# Mutating a minibinder against a Listeria helix-turn-helix protein

The binding site on this helix-turn-helix domain-containing protein from Listeria mixes aliphatic and aromatic side chains with glutamates and exposed loop backbone. A binder has to cover the nonpolar surface without leaving the polar groups short of partners.

Target sequence: MQTGERIKKRRKELGYNADYLANMLGVSRSTIFRYENGEIEKLPITILESLSSILKTSPAYLMGWIDENSEFINEVENLSNDEIQLISNYRKINERQKGEVNGMINAFLLDEKRSDFSDGQY

Starting design, a 64-residue minibinder: SPLPDPRAELERILARLRRKLAALQAELAARRGRISPSAVRDYRTEIRDTRDLIIIARIEIAAQ

Computed backbone of the complex, before any changes:
């Protein structure tokens, strides 16, 4: 589920119409629809902060990092600058290129397992 | 021509979020033991959410 769909789902669960959310957020009604329909590539961080507060949910949920029943919390707080740059670069490449990167990571992790077992062929 | 600098704007947001995090942590430390368990959970939730926004801001800055 994309960020816009999560915004709309939470708004409707709380019984908020788009005009109410727009007023609370200080934007136009049409801006709310653009957020919900995914017509904006990235939500501004200040908007994400306000939306999570108004919609009584987390920035992580709205960003799609977790589902509400997920235990994936706080792992992101320990990222190094190199890891931050890696995530930023990964978001810039296309799906084929992402597949190649993931394939290379998998190959390295498999090589580590074979080293642990010594003499293993793979 | 004073167009907003996206990187400078993001760095101002990051600085504000770091100050907010420090304030929340200090308030919780000062008030723990004197506030309800639900109030403690509210502080912990807001701290977590602020940390996640900080990570998001750092990723956006790296993309500039």
């Amino acid at each position: 589920m994309q960020t816009g769909e999560r915004i709309k789902k939470r708004r409707k669960e709380l019984g908020y119409n788009a005009d109410y959310l727009a007023n609370m957020l200080g934007v136009s009604r049409s801006t709310i629809f653009r957020y919900e329909n995914g017509e904006i590539e990235k939500l501004p961080i200040t908007i994400l902060e306000s939306l999570s507060s108004i919609l009584k949910t987390s920035p992580a949920y709205l960003m799609g990092w977790i589902d509400e029943n997920s235990e994936f919390i706080n792992e992101v707080e320990n990222l190094s600058n190199d890891e931050i740059q890696l995530i930023s670069n990964y978001r810039k490449i296309n799906e084929r290129q992402k597949g190649e990167v993931n394939g290379m990571i998998n190959a390295f992790l498999l090589d580590e397992k074979r080293s642990d077992f010594s003499d293993g062929q793979y | 021509s004073p167009l907003p600098d996206p990187r400078a704007e993001l760095e101002r947001i990051l600085a504000r979020l770091r100050r907010k995090l420090a304030a929340l942590q200090a308030e919780l430390a000062a008030r723990r033991g004197r506030i309800s368990p639900s109030a403690v959970r509210d502080y912990r939730t807001e701290i977590r959410d602020t940390r996640d926004l900080i990570i998001i801001a750092r990723i956006e800055i790296a993309a500039q």

All structures and binding effects described here are inferred by computation, and none is measured. The binder's second helix supplies most of the starting interface, while its first helix meets target I45, T46 and E49. Mutations always refer to the binder.

## R51K

Computationally, the R51K mutant binds comparably to the starting design. Lysine, like arginine, lies against target E77 from the second helix and forms a salt bridge with it, and binder I55 picks up target L79. Either cation appears to serve, and the starting design is retained.

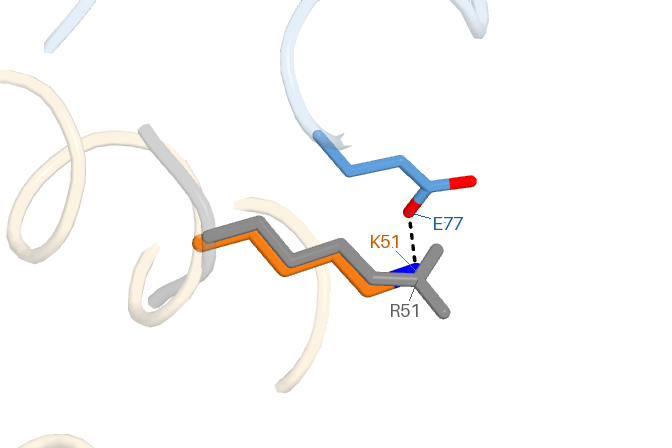
R51K beside target E77, with the old side chain in gray, the new one in orange and target residues in blue. These views use one predicted model apiece and draw its polar contacts as dashes; some don't hold up in repeat predictions, and the text doesn't count them.

## R16K, I55K and R58Q

The R16K/I55K/R58Q mutant should bind much less avidly than the best design so far. It yields no reliable bound structure. Originally, R16 pairs with target E49, I55 rests on target W65, V76, E77 and I84, and R58 hydrogen-bonds to target N81 and the L79 backbone. Placing a charge on the largely nonpolar patch at binder position 55 may be costly, but the mutations cannot be judged separately.

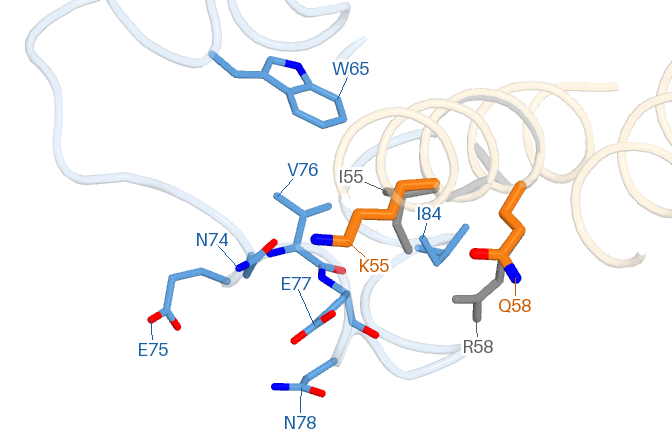
I55K and R58Q, overlaid on the earlier design's pose, near target W65, V76, E77 and I84.

## L17R, R51Y and L53Y

The predicted effect of L17R, R51Y and L53Y on binding is strongly unfavorable. The complex cannot be modelled with confidence. Tyrosine cannot reproduce the R51 salt bridge to target E77, and it may crowd the space that L53 fills among target L48, E49 and P59. L17R adds a charge to the first helix. Any of these could contribute.

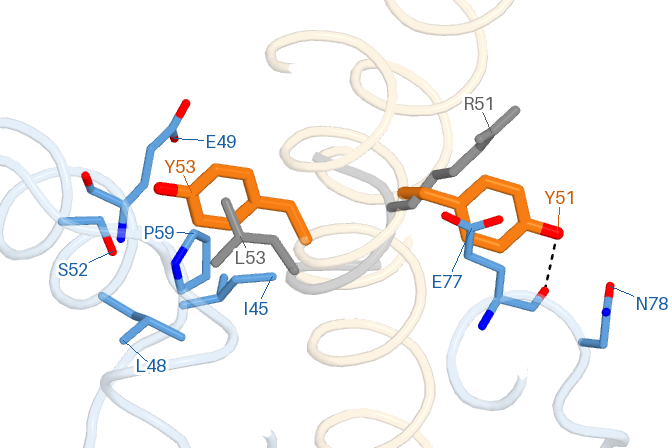
L53Y and R51Y with target L48, E49, P59 and E77.

## I55V

With I55V in place, the target is predicted to be engaged about as well as by the best design so far. The shorter side chain keeps target W65 and V76 but no longer reaches E77 or I84, suggesting that those contacts add little. The mutation is not kept.

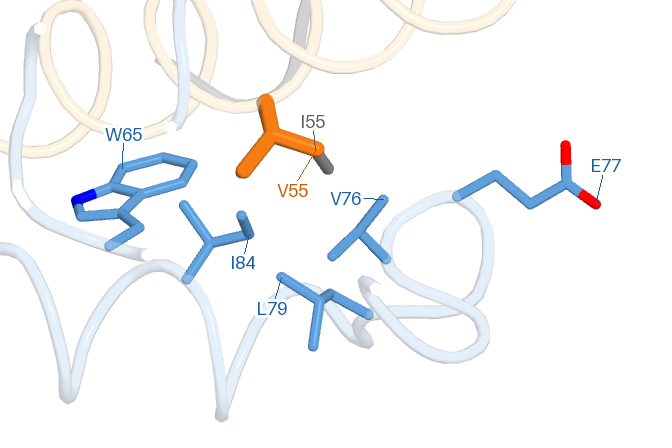
I55V among target W65, V76, E77, L79 and I84.

## L17R

With L17R alone, predicted binding falls sharply. No dependable binding mode emerges, although L17 only grazes target I45 and E49. Its interface contacts do not explain the loss, and the leucine may instead support the packing of the binder's own helices. This mutation could by itself account for the earlier L17R/R51Y/L53Y result.

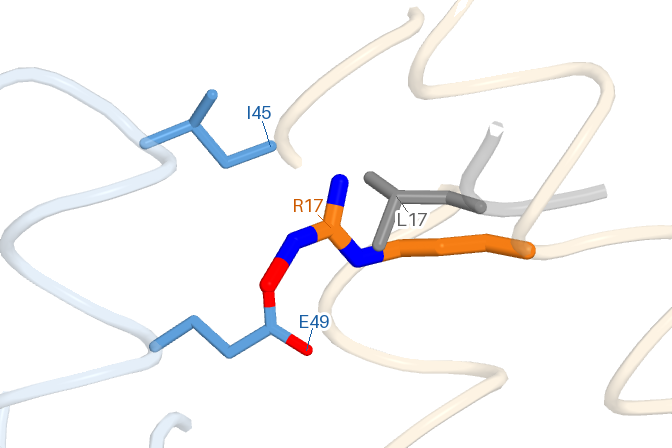
L17R near target I45 and E49.

## A63Q

In the calculations, the A63Q mutant binds comparably to the best design so far. At the end of the second helix, a backbone hydrogen bond to target S88 gives way to packing against the same residue, and binder I55 loses touch with target E77. The exchange appears even, and the starting design stands.

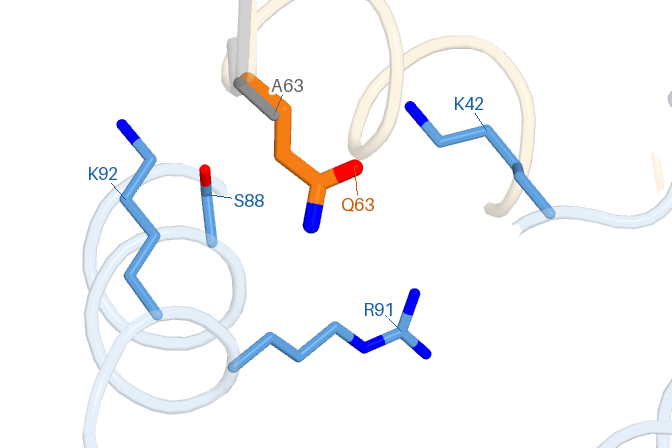
A63Q with target K42, S88, R91 and K92.

## D49N

The D49N mutant should bind more avidly than the best design so far. Aspartate in the second helix lies against target S58 and P59, whereas asparagine keeps only P59, and binder I55 loses target E77. Added contact therefore does not explain the gain. A neutral amide is plausibly cheaper to shield from water than a carboxylate with no salt-bridge partner. D49N is carried forward.

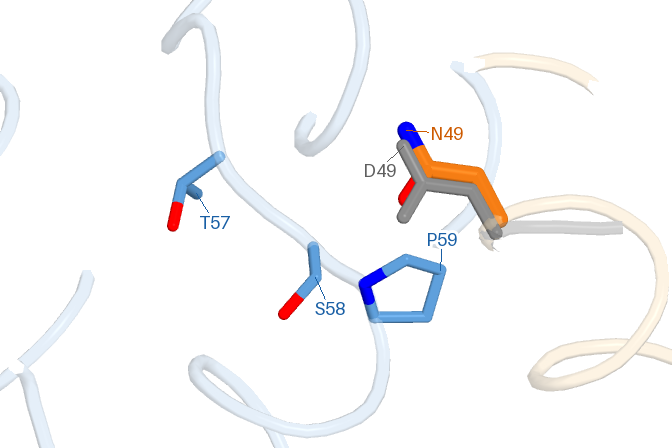
D49N beside target T57, S58 and P59.

## D52W

The computed effect of D52W on binding is favorable relative to the D49N design. In that design, D52 touches target P59 and A60 and hydrogen-bonds to the A60 backbone. Tryptophan gives up this bond but extends across target W65, I66, F72, I73 and V76 as well, so burial of nonpolar surface probably drives the gain.

Nearby, binder N49 gains a hydrogen bond to the target T57 backbone, while binder I55 and I56 lose target W65 and M63, respectively. D52W joins D49N in the best design so far.

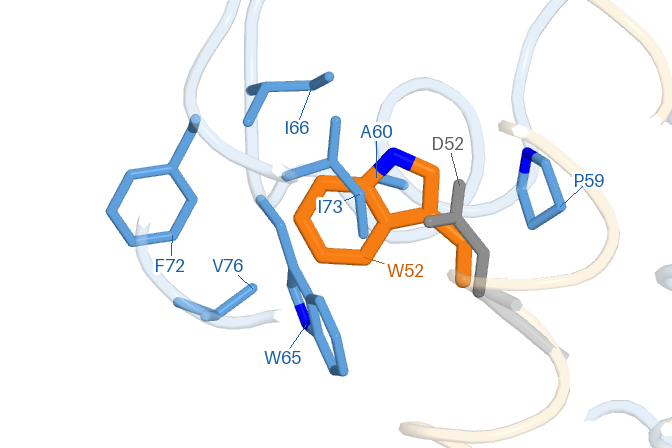
D52W with target P59, A60, W65, I66, F72, I73 and V76.

## K20A

With K20A in place, the modelled target is engaged far worse than by the best design so far. Alanine removes a salt bridge from the first helix to target E49 and makes no lasting contact of its own. Binder I56 gains target L48 without offsetting the loss. The K20 ion pair appears important even with binder R16 available to the same glutamate.

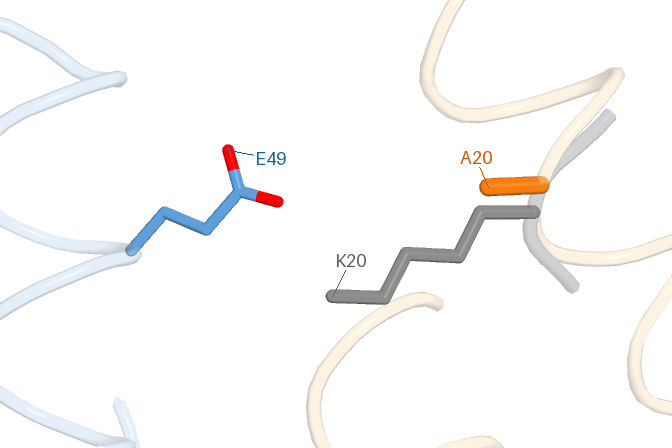
K20A opposite target E49.

## N49G, L53F and I59T

With N49G, L53F and I59T, predicted binding drops steeply. The model gives no trustworthy placement of the binder. Glycine removes the amide that bonds to target T57 and tends to weaken helices, phenylalanine adds bulk beside target L48 and P59, and threonine brings a hydroxyl toward target I84 and I87. Their individual costs are unresolved.

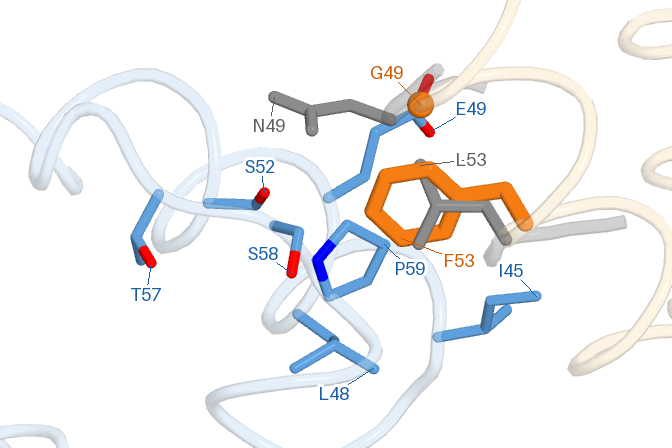
L53F and N49G with target L48, E49, T57, S58 and P59.

## I13Q, L17H and R58K

Computationally, the I13Q/L17H/R58K mutant binds far less well than the best design so far. Q13 still meets target I45 and T46, though with a polar side chain, and H17 remains at the margin of the interface. K58 keeps target I84 but loses the hydrogen bonds to N81 and the L79 backbone, and binder I59 slips off target I84.

Lysine may be unable to span the partners that arginine's broad guanidinium reaches. However, L17R has already shown position 17 to be sensitive, so R58K cannot be singled out.

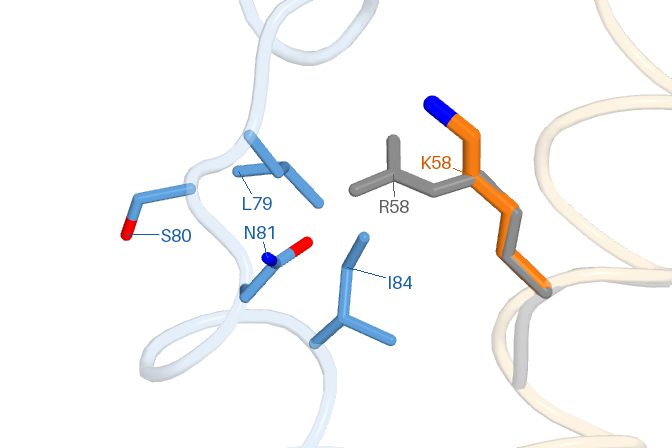
R58K with target L79, S80, N81 and I84.

## R16K, R58E and A62V

The R16K/R58E/A62V mutant should bind less avidly than the best design so far. K16 fails to hold the salt bridge to target E49, and E58 retains target I84 without bonding to L79 or N81. V62 trades target Q85, including a backbone hydrogen bond, for packing on S88. Binder A63 also loses its bond to target S88, and binder W52 leaves target I73. The cost may be spread over these changes.

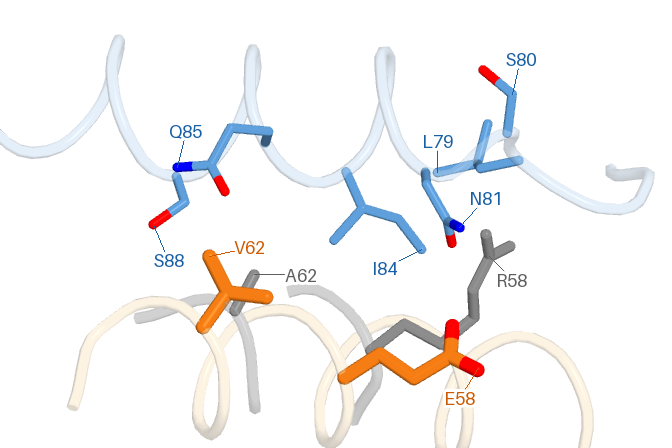
A62V and R58E with target L79, N81, I84, Q85 and S88.

## N49Q, I55D and A62S

The predicted effect of N49Q, I55D and A62S on binding is markedly unfavorable. Q49 preserves the contacts of asparagine, and S62 hydrogen-bonds to target S88 in place of Q85. D55 leaves target V76 to bond with N78 and the L79 backbone, while binder R51 loses its salt bridge to target E77 and W52 loses target I73. The new hydrogen bonds apparently do not repay the lost packing and ion pair, although no mutation is isolated.

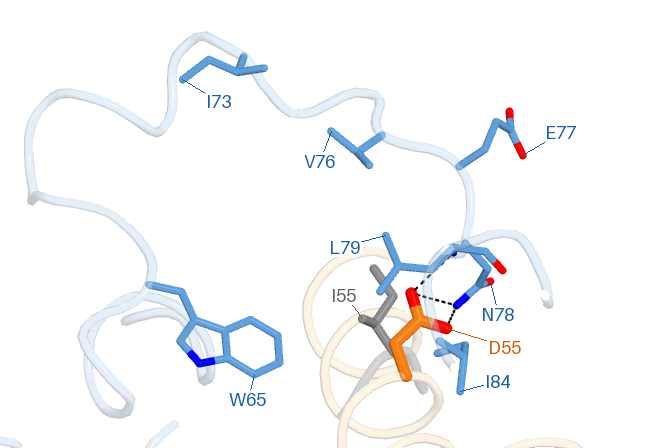
I55D with target V76, E77, N78 and L79.

## R32K

With R32K in place, the target is expected to be engaged as well as by the best design so far. Position 32 lies in a binder loop, where neither side chain makes persistent contact with the target and both carry the same charge. The D49N/D52W design is retained.

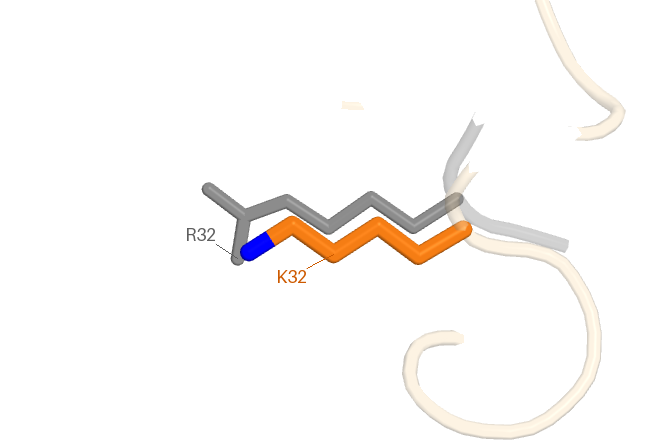
R32K, with no target residue close enough to be drawn.

## K20P, L53F and A57N

With K20P, L53F and A57N, computed binding falls substantially. No credible complex is obtained. Proline removes the salt bridge to target E49, a loss already costly in K20A, and may distort the first helix. That leaves open the effects of phenylalanine near target L48 and of asparagine at position 57, where alanine only brushes target I45.

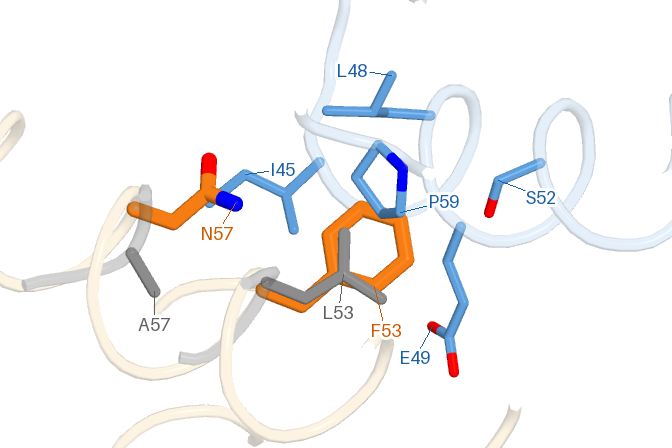
L53F and A57N, overlaid on the earlier design's pose, near target I45, L48, E49 and P59.

## L53V

In the calculations, the L53V mutant compares unfavorably with the best design so far. Valine keeps target E49 and P59 but falls short of L48. Binder I55 and I56 gain target W65 and L48, respectively, without making up the difference. Leucine's longer reach probably fills this space better.

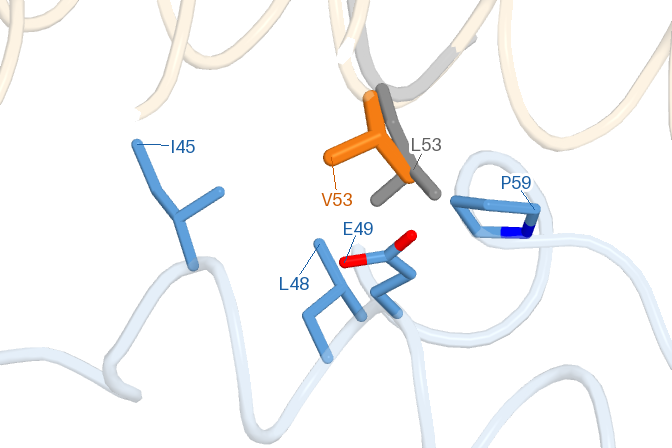
L53V with target I45, L48, E49 and P59.

## W52A

The W52A mutant should bind less avidly than the best design so far. Alanine only skims target P59, A60 and W65 and vacates the rest of the hydrophobic patch. Binder N49 loses its bond to target T57, while I55 regains target W65. The result supports a contribution from the indole itself, beyond removal of the original aspartate.

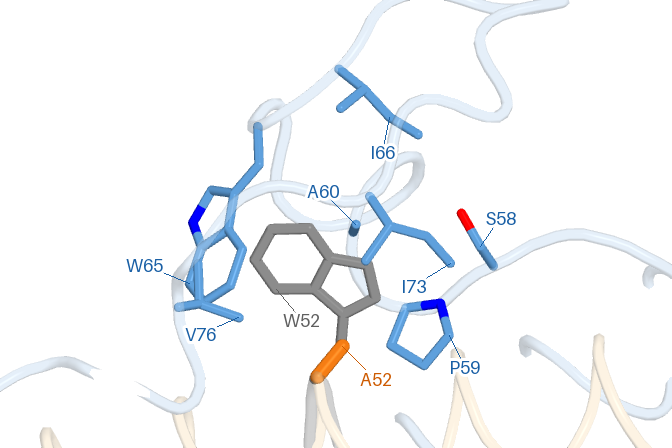
W52A with target P59, A60, W65, I66, I73 and V76.

## A63G

The predicted effect of A63G on binding is negligible. Glycine keeps the backbone hydrogen bond to target S88 and loses the one to K92. As with A63Q, the end of the helix appears tolerant, and alanine is retained.

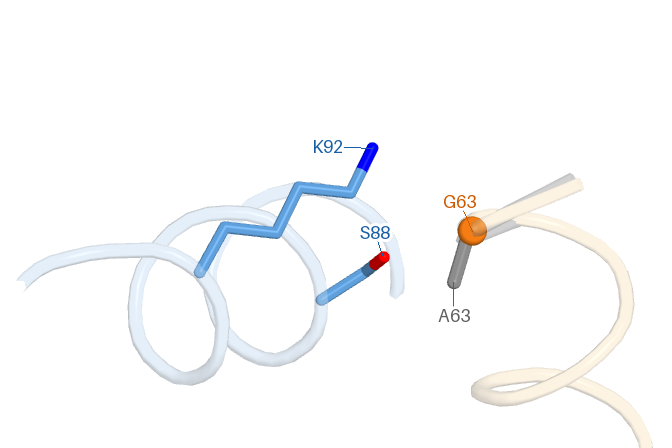
A63G beside target S88 and K92.

## R32K, R51K and E60K

With R32K, R51K and E60K in place, the target is predicted to be engaged better than by the best design so far. K32 stays clear of the target, and K51 preserves the packing on target I73 and E77 and the salt bridge to E77. K60 keeps target I45 and adds a hydrogen bond to the E41 backbone, donating to a carbonyl as glutamate cannot.

R32K and R51K each had little effect alone, the latter in the starting design. E60K is thus the likeliest source of the gain, but it is not tested separately. All three are carried forward.

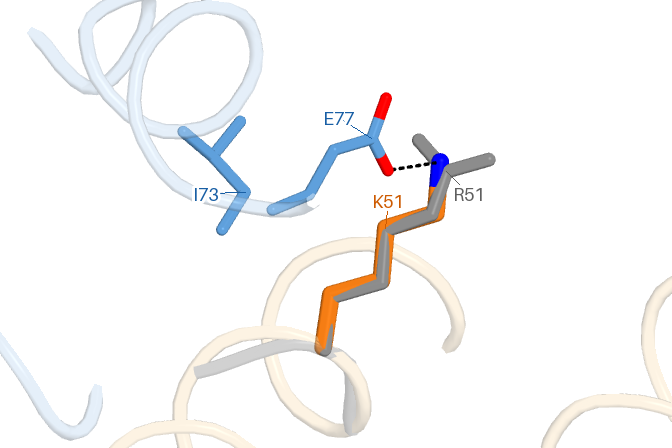
R51K with target I73 and E77.

## What the target wants from a binder

The best design overall carries R32K, D49N, R51K, D52W and E60K. It has a confidently modelled interface and is predicted to bind far better than the starting design.

Final sequence: SPLPDPRAELERILARLRRKLAALQAELAARKGRISPSAVRDYRTEIRNTKWLIIIARIKIAAQ

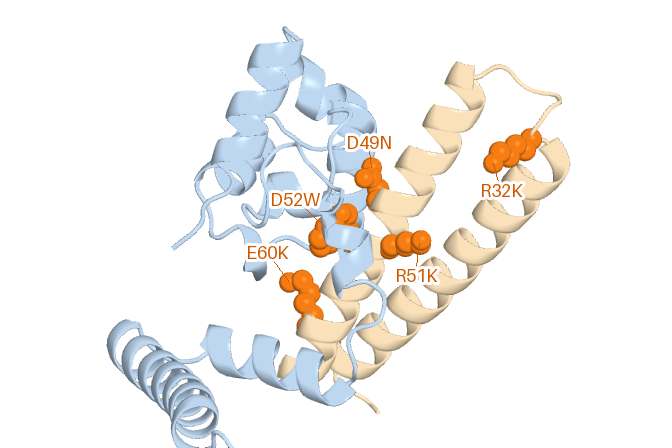
The final complex, with the target in pale blue, the binder in pale orange and side chains that differ from the start as orange spheres.

The predictions favor a nonpolar face on the binder's second helix. Tryptophan at position 52 covers the target patch around W65, F72 and I73, and leucine at 53 reaches target L48. Binder I13, I56 and I59 extend this packing, although none is varied alone. Position 55 accepts isoleucine or, in the starting design, valine.

Around this face, the predictions favor lysine at binder position 20 for target E49, neutral asparagine at 49 beside target T57 and P59, and either lysine or arginine at 51 for target E77. With less certainty, they support arginines at 16 and 58 and lysine at 60. Positions 32 and 63 tolerate the substitutions tried.

They disfavor removing the K20 charge, shrinking W52 or L53, restoring aspartate at 49 or 52, and placing arginine at 17 despite that position's minimal contact with the target. Charges at 55 and aromatic rings at 53 also warrant caution, although they appear only in combination with other mutations.